# Fitting an antibody to a charged helical surface

A helix that mixes hydrophobic and charged side chains poses two problems at once: a binder must cover the nonpolar groups without leaving nearby charges buried and unpaired. Here that surface lies near the N-terminus of an addiction module component from Prolixibacter denitrificans, and the binder is an antibody Fv. All structures and binding outcomes are computed, and none has been measured.

Target sequence: MNISLMKKIVREVDKNQIPESFLKGRTIESEADLSAVVESYRETVGTVKSVKSDEDLNKDIQEWAAKGSDK

Starting Fv: VH: QVQLPESGPRLVKPSETLSLTCSVSGESITYLNVQWTWIRQHPGKGLEWIGNINRSGSANYSPSLKTRLTISIDTSKNQFYLRLNSATAADTAVYYCARALSVYLDDEYYPGDMLVWGQGTTVTVSS VL: DIVMTQSPLSLPVTPGEPASISCRSSQSLQHSEGTSLLDWYLQKPGQSPQLLIYLASTRESGVPDRFSGSGSGTYFTLKISRVEAEDVGVYYCMQALQLPLTFGQGTKVEIK

Here is the predicted structure of the unmutated complex.
Amino acid sequence: MNISLMKKIVREVDKNQIPESFLKGRTIESEADLSAVVESYRETVGTVKSVKSDEDLNKDIQEWAAKGSDK
Amino acid sequence: QVQLPESGPRLVKPSETLSLTCSVSGESITYLNVQWTWIRQHPGKGLEWIGNINRSGSANYSPSLKTRLTISIDTSKNQFYLRLNSATAADTAVYYCARALSVYLDDEYYPGDMLVWGQGTTVTVSS
Amino acid sequence: DIVMTQSPLSLPVTPGEPASISCRSSQSLQHSEGTSLLDWYLQKPGQSPQLLIYLASTRESGVPDRFSGSGSGTYFTLKISRVEAEDVGVYYCMQALQLPLTFGQGTKVEIK
């Protein structure tokens, strides 16, 4: 791990507000790895946000969290 | 959107304590890898880093101010603070709080880049 | 402390022309892996500073590509390929290698 990659990881995690729980167990050793993690997170959040009100969105987040808990 | 409004008295008398508050909104002050930072801008002299503090209360101070300086954090109020004792005219400046992202690598601290800045508050030290 | 020295301190420009600002450090800013830890900030009139470039040459998100940073070690340059009216303000370099963080004196860019 080098300082350039570490700064980029911290910046992308911050910019996308990625929770520590989403990062746990993942390995980021390159910019490509970082891009894949960010894309995976955005797809999860973006899907929930695309068609629903704030109230409906909150329900979908709870369902997503329950599914993640089963793994 | 993270915002960092500064507040406190705009006029401080010489020898008194300069006290400022930075109120963090839009996120928890306990967010990862953040160094909550104070920077000031003197009339006609540019920017000076004052110090920072992390979510656990560990602070770093500019050596030139260290003997008069305390930075503190209250996570329950989502705020961090600047206290500068024994104020003089040389402390007249615009004071900014800033949100910096830091990293540790190979046991070295890299204090990081200031990504979000408050709007600044002018403090004048004068009789 | 690492002393940062900017040149020029005042830079009058004509819109559409290029501009270049240099920054020198009293010690190398290069990390052992080869990356130099230098930031560029812009403070537009009446605004707080904003980050333009970090790691000497990496543009922050949303910064137009007419801004480019280069250099390593002790000498760094910020270039604006075609200056626009909204680019006026004071530009600062800052070393991000060690505490205390230290800034250059600033370069005031203004329209002729």

The prefixes H: and L: mark the heavy and light chains, each numbered sequentially. Residues without a prefix belong to the target.

At the start, CDR-H3 and CDR-L1 surround Ile3, while H:Leu101 and H:Val103 cover Val10. Salt bridges join H:Asp113 to Lys7, L:Glu60 to Arg11 and H:Arg99 to Asp14. This design is the first lead, and each mutant is made from, and compared with, the current lead.

## The first helix and its charges

Upon the edit H:D113E, the complex is predicted to form about as readily as before. The longer acid in CDR-H3 still pairs with Lys7, although the pose shifts and L:Glu33 loses its hydrogen bond to the Ile3 backbone. Either carboxylate seems able to serve the lysine, and the lead keeps aspartate.

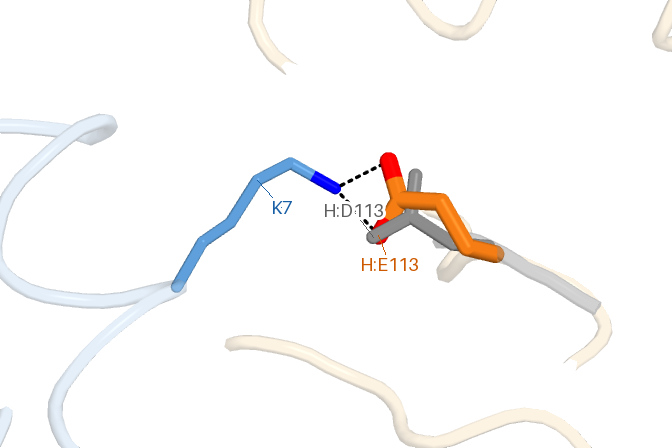
H:D113E beside Lys7, with the old side chain gray, the new one orange and the target's residues blue. Only one of the repeated predictions is pictured each time, with dashes for its possible hydrogen bonds; the discussion ignores those that don't recur across predictions.

The mutant with H:L105F, L:L37F and L:E60R is a weaker predicted binder than the current lead. Both leucines lay against Ile3, and L:Glu60 paired with Arg11. Bulkier rings could crowd the isoleucine, and an arginine could repel Arg11, but the mutant has no reliable pose in which to check either idea.

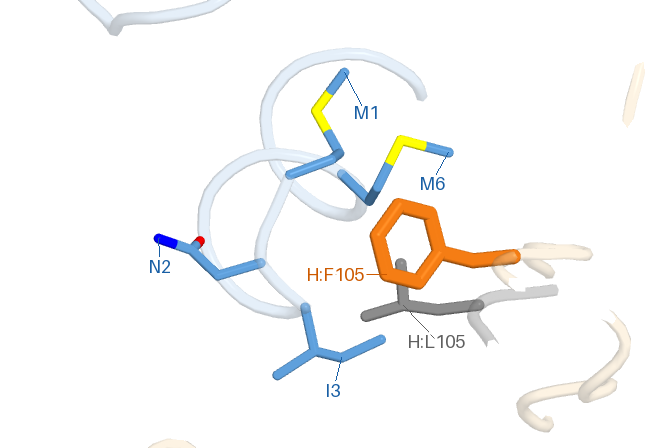
H:L105F overlaid on the earlier pose, with Met1, Asn2, Ile3 and Met6.

Once H:Y110F, H:D113S and L:E60R are made, the modelled interaction is severely undermined, and again no trustworthy pose emerges. H:Tyr110, which touched Ile3, loses only its hydroxyl, whereas the other edits remove acids paired with Lys7 and Arg11. Lost charge complementarity is a plausible cause, though no edit is tested alone.

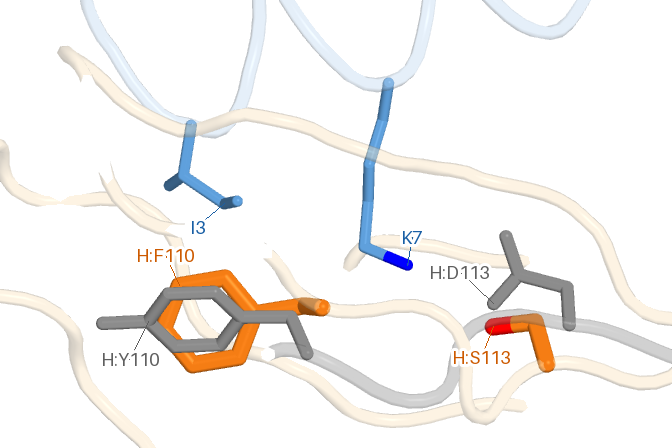
H:Y110F and H:D113S overlaid on the earlier pose, with Ile3 and Lys7.

With L:S61K, predicted binding comes out about equal to that of the current lead. The lysine in CDR-L2 rests against Lys15 as the serine did, and brings its charge near Arg42. That like charge apparently costs little here, but the edit is not kept.

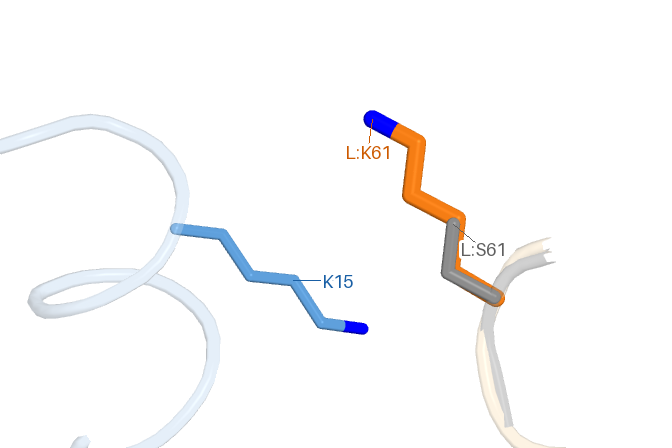
L:S61K beside Lys15, with the old binder overlaid on the new pose.

## The two ends of the site

When H:Y31R, H:L105V and L:T35N are introduced, predicted binding improves. In CDR-H1, a tyrosine that only grazed Val13 and Asp14 becomes an arginine that forms a salt bridge with Asp14 and hydrogen bonds to its backbone. At the other end, H:Val105 covers Ile3 and Met6, where leucine covered Met1, Asn2 and Ile3. L:Asn35 only brushes Ile3 and Ser4, whereas threonine sat against Ser4. The pose shifts, and L:Tyr54 meets Lys7. The credit cannot be divided from this mutant alone, and all three edits enter the lead.

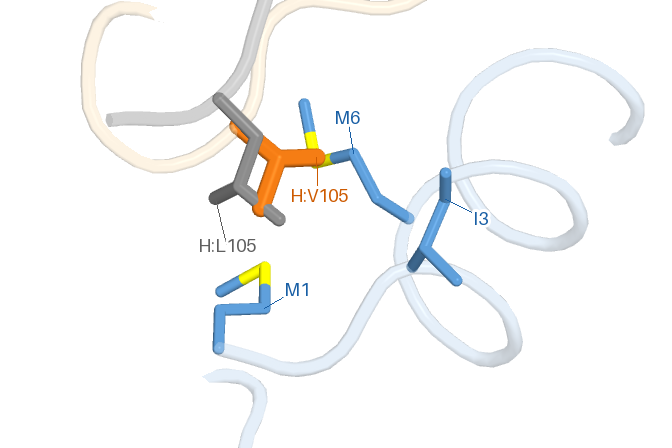
H:L105V with Met1, Ile3 and Met6, the old binder overlaid on the new pose.

Upon the edit H:L32F, the complex is predicted to form more readily. The leucine lay against Trp64 and Ala65, near the target's C-terminus, but the phenylalanine settles against Val13, Pro19, Glu20 and Leu23. H:Arg31 trades its hydrogen bond to the Asp14 backbone for bonds to the Val13 and Ile18 backbone, and H:Arg55 pairs with Glu20. A broad nonpolar ring probably suits this largely hydrophobic patch and helps position its neighbors. The edit is carried forward.

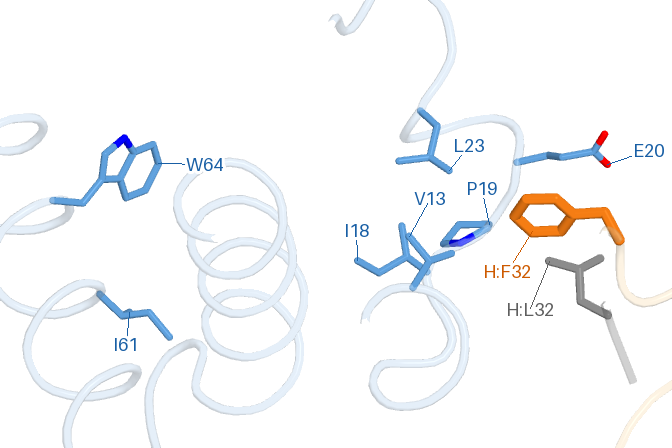
H:L32F with Val13, Ile18, Pro19, Glu20, Leu23, Ile61 and Trp64.

The mutant with the reversion L:N35T is a weaker predicted binder than the current lead. Asparagine now lies against Ile3, while threonine returns to Ser4. L:Leu37 gains contact with Lys7, but L:Tyr54 loses it, and L:Glu60 no longer nestles against Arg11. Asparagine may therefore help through the way it seats the light chain.

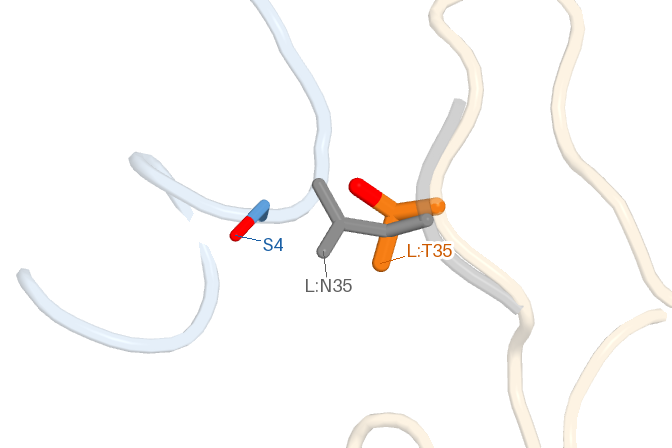
L:N35T beside Ser4, with the old binder overlaid on the new pose.

Once H:R31T is made, the modelled interaction is undermined. Arginine bonded to the Val13 and Ile18 backbone, paired with Asp14 and lay along Gln17, whereas the short threonine scarcely reaches Asp14. The pose shifts and H:Phe32 leaves Pro19 and Leu23, suggesting that the two CDR-H1 residues work together.

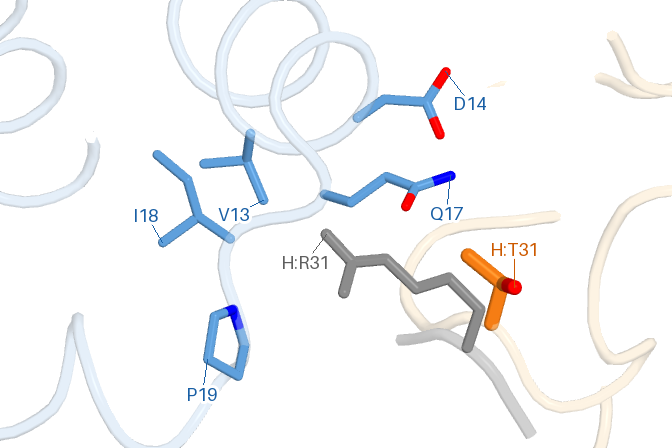
H:R31T with Val13, Asp14, Gln17, Ile18 and Pro19.

With L:T58I, predicted binding comes out level with the current lead. Threonine had no lasting target contact, and isoleucine merely grazes Ser4. Added hydrophobic surface seems to earn little with so little to cover, and threonine stays.

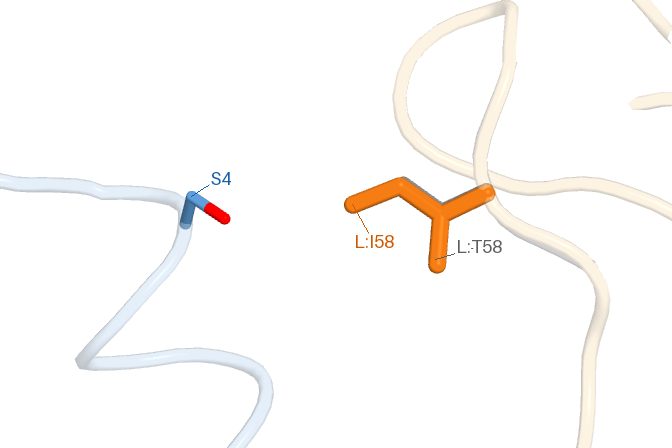
L:T58I near Ser4.

## CDR-H3 and the surrounding loops

When H:Y104K, H:L115R and L:L37Y are introduced, predicted binding declines. H:Lys104 gives up the tyrosine's faint contact with Met6. H:Arg115 pairs with Asp14 but puts a positive charge beside Arg11, which leucine had covered. L:Tyr37 extends beyond Ile3 to Lys7, and in the shifted pose that lysine loses H:Asp113, L:Tyr54 and L:Leu55. New hydrogen bonds, from the H:Pro111 backbone to Lys7 and from L:Asn35 to Ser4, apparently do not compensate. No single edit can be blamed.

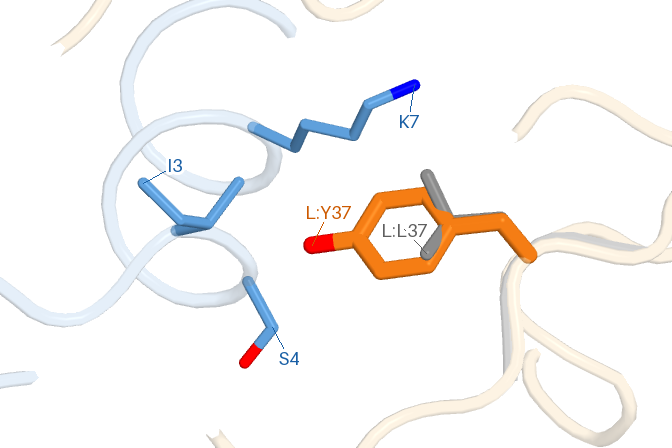
L:L37Y with Ile3, Ser4 and Lys7, the old binder overlaid on the new pose.

Upon the edit H:V103G, the complex is predicted to form more readily. Valine lay against Met6, Lys7 and Val10, while glycine hardly touches Met6. H:Tyr110 now reaches Met6, H:Val105 exchanges Met1 for Asn2, and H:Arg31 loses its salt bridge to Asp14. These contacts do not clearly explain the gain, though removing a branched side chain may let CDR-H3 settle more comfortably. Glycine joins the lead.

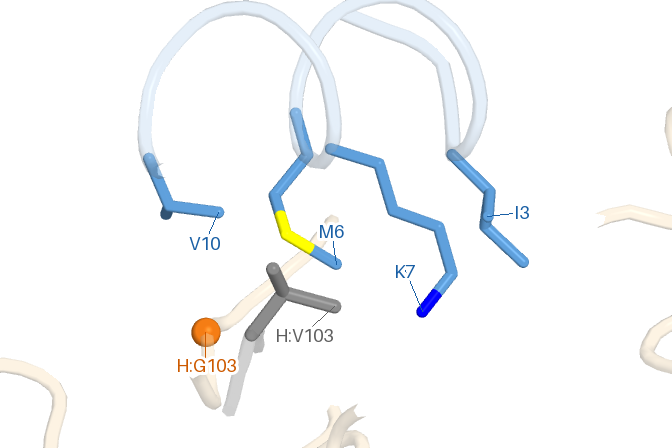
H:V103G with Ile3, Met6, Lys7 and Val10.

The mutant with H:R31Y, H:V105A and L:H31S is a weaker predicted binder than the current lead. H:Tyr31 preserves the hydrogen bonds to the Val13 and Ile18 backbone and lies against Gln17 and Ile18. H:Ala105, however, keeps Ile3 but loses Asn2 and Met6, and L:Ser31 barely reaches Ile3, which histidine covered. Although L:Leu55 gains contact with Ile3, thinner packing at this end may explain the decline. The tyrosine's own effect is unresolved.

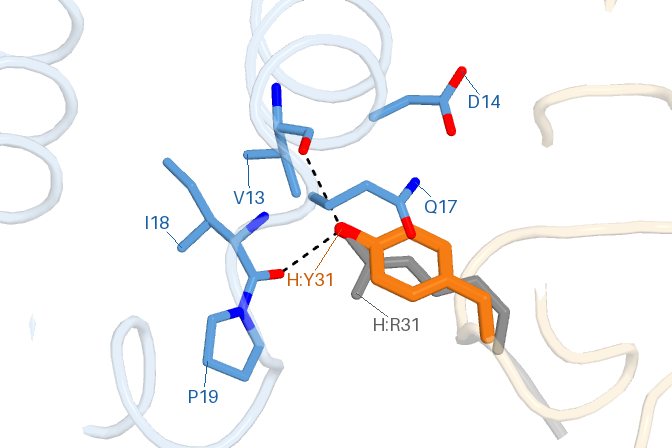
H:R31Y with Val13, Asp14, Gln17, Ile18 and Pro19.

Once H:A59T is made, the modelled interaction is preserved. Neither side chain at this CDR-H2 position makes a steady target contact, which fits the neutral result. The lead retains alanine.

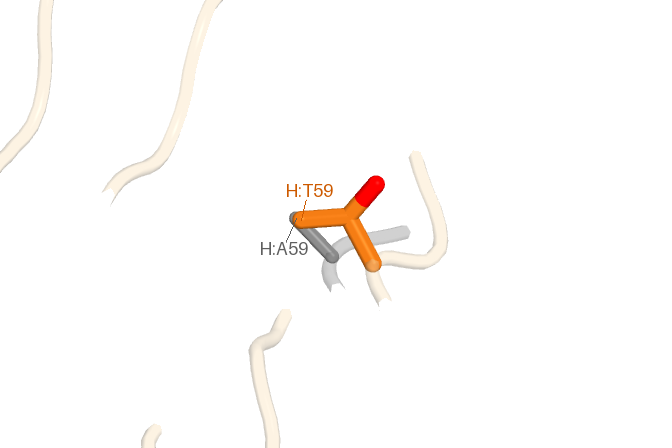
H:A59T, with no target residue close enough to be drawn.

With H:V105A, H:M114K and L:E33D, predicted binding comes out far weaker than for the current lead, and no dependable pose is found. The edits to H:Val105 and L:Glu33 shorten side chains that covered Asn2 and Ile3. H:Met114 had no stable target contact, so a charge there might act by disturbing the loop itself. Both explanations remain conjecture.

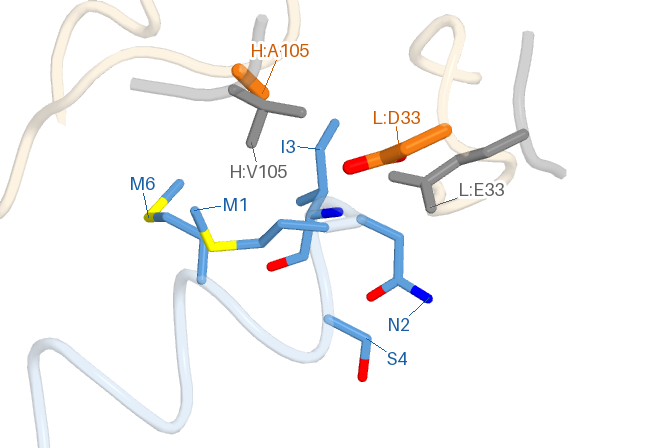
H:V105A and L:E33D overlaid on the earlier pose, with Met1, Asn2, Ile3, Ser4 and Met6.

When H:F32Y, H:N33V and L:E33D are introduced, predicted binding declines. H:Tyr32 keeps Val13 and Glu20 but loses Pro19 and Leu23, perhaps because a hydroxyl suits that patch poorly. H:Val33 packs against Val10, which asparagine only brushed, and L:Asp33 gives up packing on Ile3. H:Arg31 regains the Asp14 salt bridge but loses its backbone hydrogen bonds, and H:Tyr110 leaves Met6.

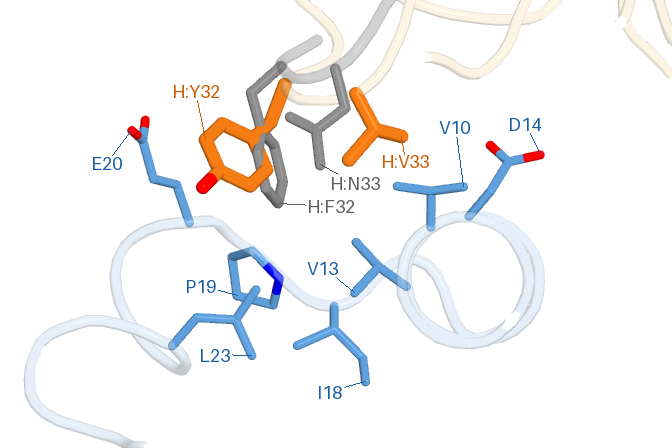
H:F32Y and H:N33V with Val10, Val13, Asp14, Ile18, Pro19, Glu20 and Leu23.

Upon the edit L:E33D alone, the complex is predicted to form as readily as before. Aspartate packs less against Ile3 but still touches Asn2 and hydrogen bonds to the Ile3 backbone. The two preceding declines therefore probably owe more to their heavy-chain edits. The lead keeps glutamate.

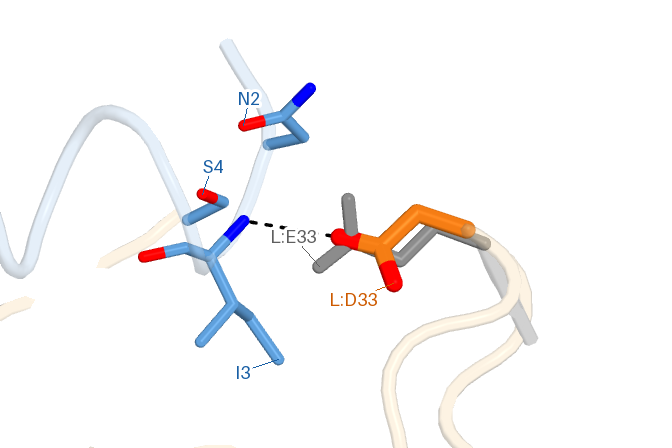
L:E33D with Asn2, Ile3 and Ser4.

The mutant with H:L115W is a weaker predicted binder than the current lead. Tryptophan lies against Arg11 as leucine did, but H:Asp113 loses a salt bridge to that arginine, and H:Tyr110 loses Met6. The large indole probably displaces its CDR-H3 neighbors.

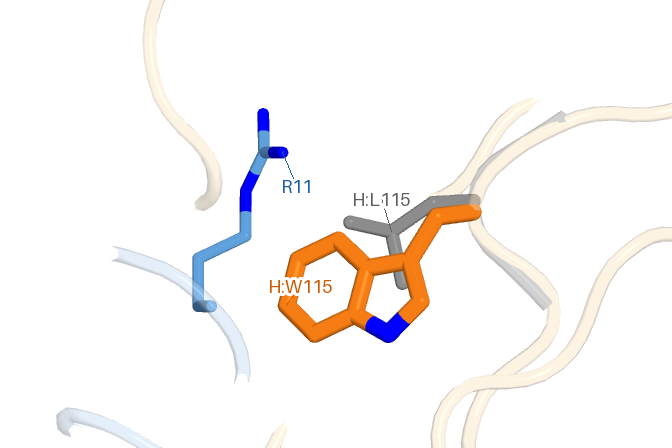
H:L115W beside Arg11, with the old binder overlaid on the new pose.

Once H:R31Q is made, the modelled interaction is undermined. Glutamine can donate hydrogen bonds, yet it holds no steady contact where arginine reached Val13, Gln17 and Ile18. H:Tyr110 also leaves Met6. Since arginine and tyrosine can reach this backbone while threonine and glutamine do not, length appears to matter.

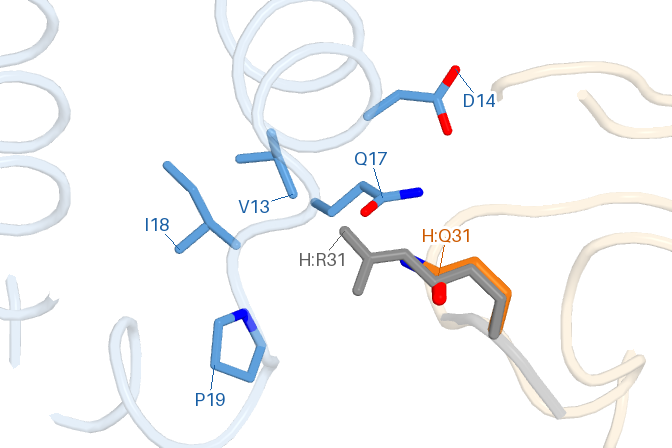
H:R31Q with Val13, Asp14, Gln17, Ile18 and Pro19.

## What the target asks of a binder

The best design overall carries H:Y31R, H:L32F, H:V103G, H:L105V and L:T35N. It is predicted to bind far better than the starting Fv, with moderate confidence in the modelled interface.

Final Fv: VH: QVQLPESGPRLVKPSETLSLTCSVSGESITRFNVQWTWIRQHPGKGLEWIGNINRSGSANYSPSLKTRLTISIDTSKNQFYLRLNSATAADTAVYYCARALSGYVDDEYYPGDMLVWGQGTTVTVSS VL: DIVMTQSPLSLPVTPGEPASISCRSSQSLQHSEGNSLLDWYLQKPGQSPQLLIYLASTRESGVPDRFSGSGSGTYFTLKISRVEAEDVGVYYCMQALQLPLTFGQGTKVEIK

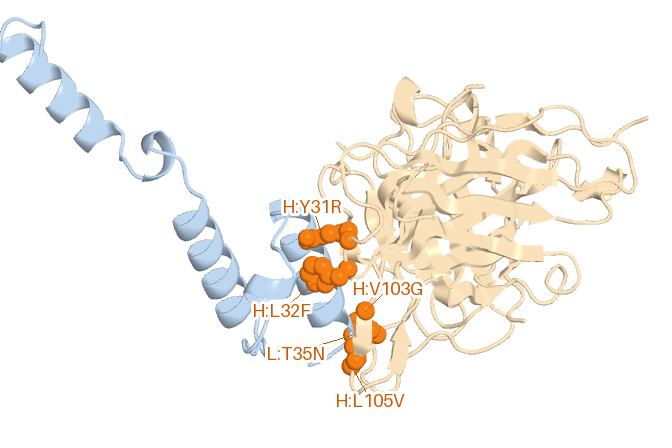
The whole final complex, with the target pale blue, the binder pale orange and side chains that differ from the start as orange spheres.

In the loop after the first helix, the predictions favor a long hydrogen-bond donor, H:Arg31, reaching the Val13 and Ile18 backbone. Beside it they favor a nonpolar ring, H:Phe32, over Val13, Pro19 and Leu23. At the N-terminal end, they favor close packing around Ile3 and Met6 from H:Val105, H:Tyr110, L:His31 and L:Leu37, along with asparagine at L:35, either acid at L:33 and glycine at H:103.

Between these ends, the favored design matches charges. H:Asp113 and L:Glu60 face the basic pair Lys7 and Arg11, while H:Arg99 and H:Arg55 answer Asp14 and Glu20. H:Leu101 and H:Leu115 supply nonpolar cover along the helix.

The predictions disfavor shorter side chains at H:31, threonine at L:35 and tryptophan at H:115. Less certainly, because the edits came in combination, they argue against positive charge near Arg11, a hydroxyl on the H:32 ring, and either stripping or crowding the packing around Ile3.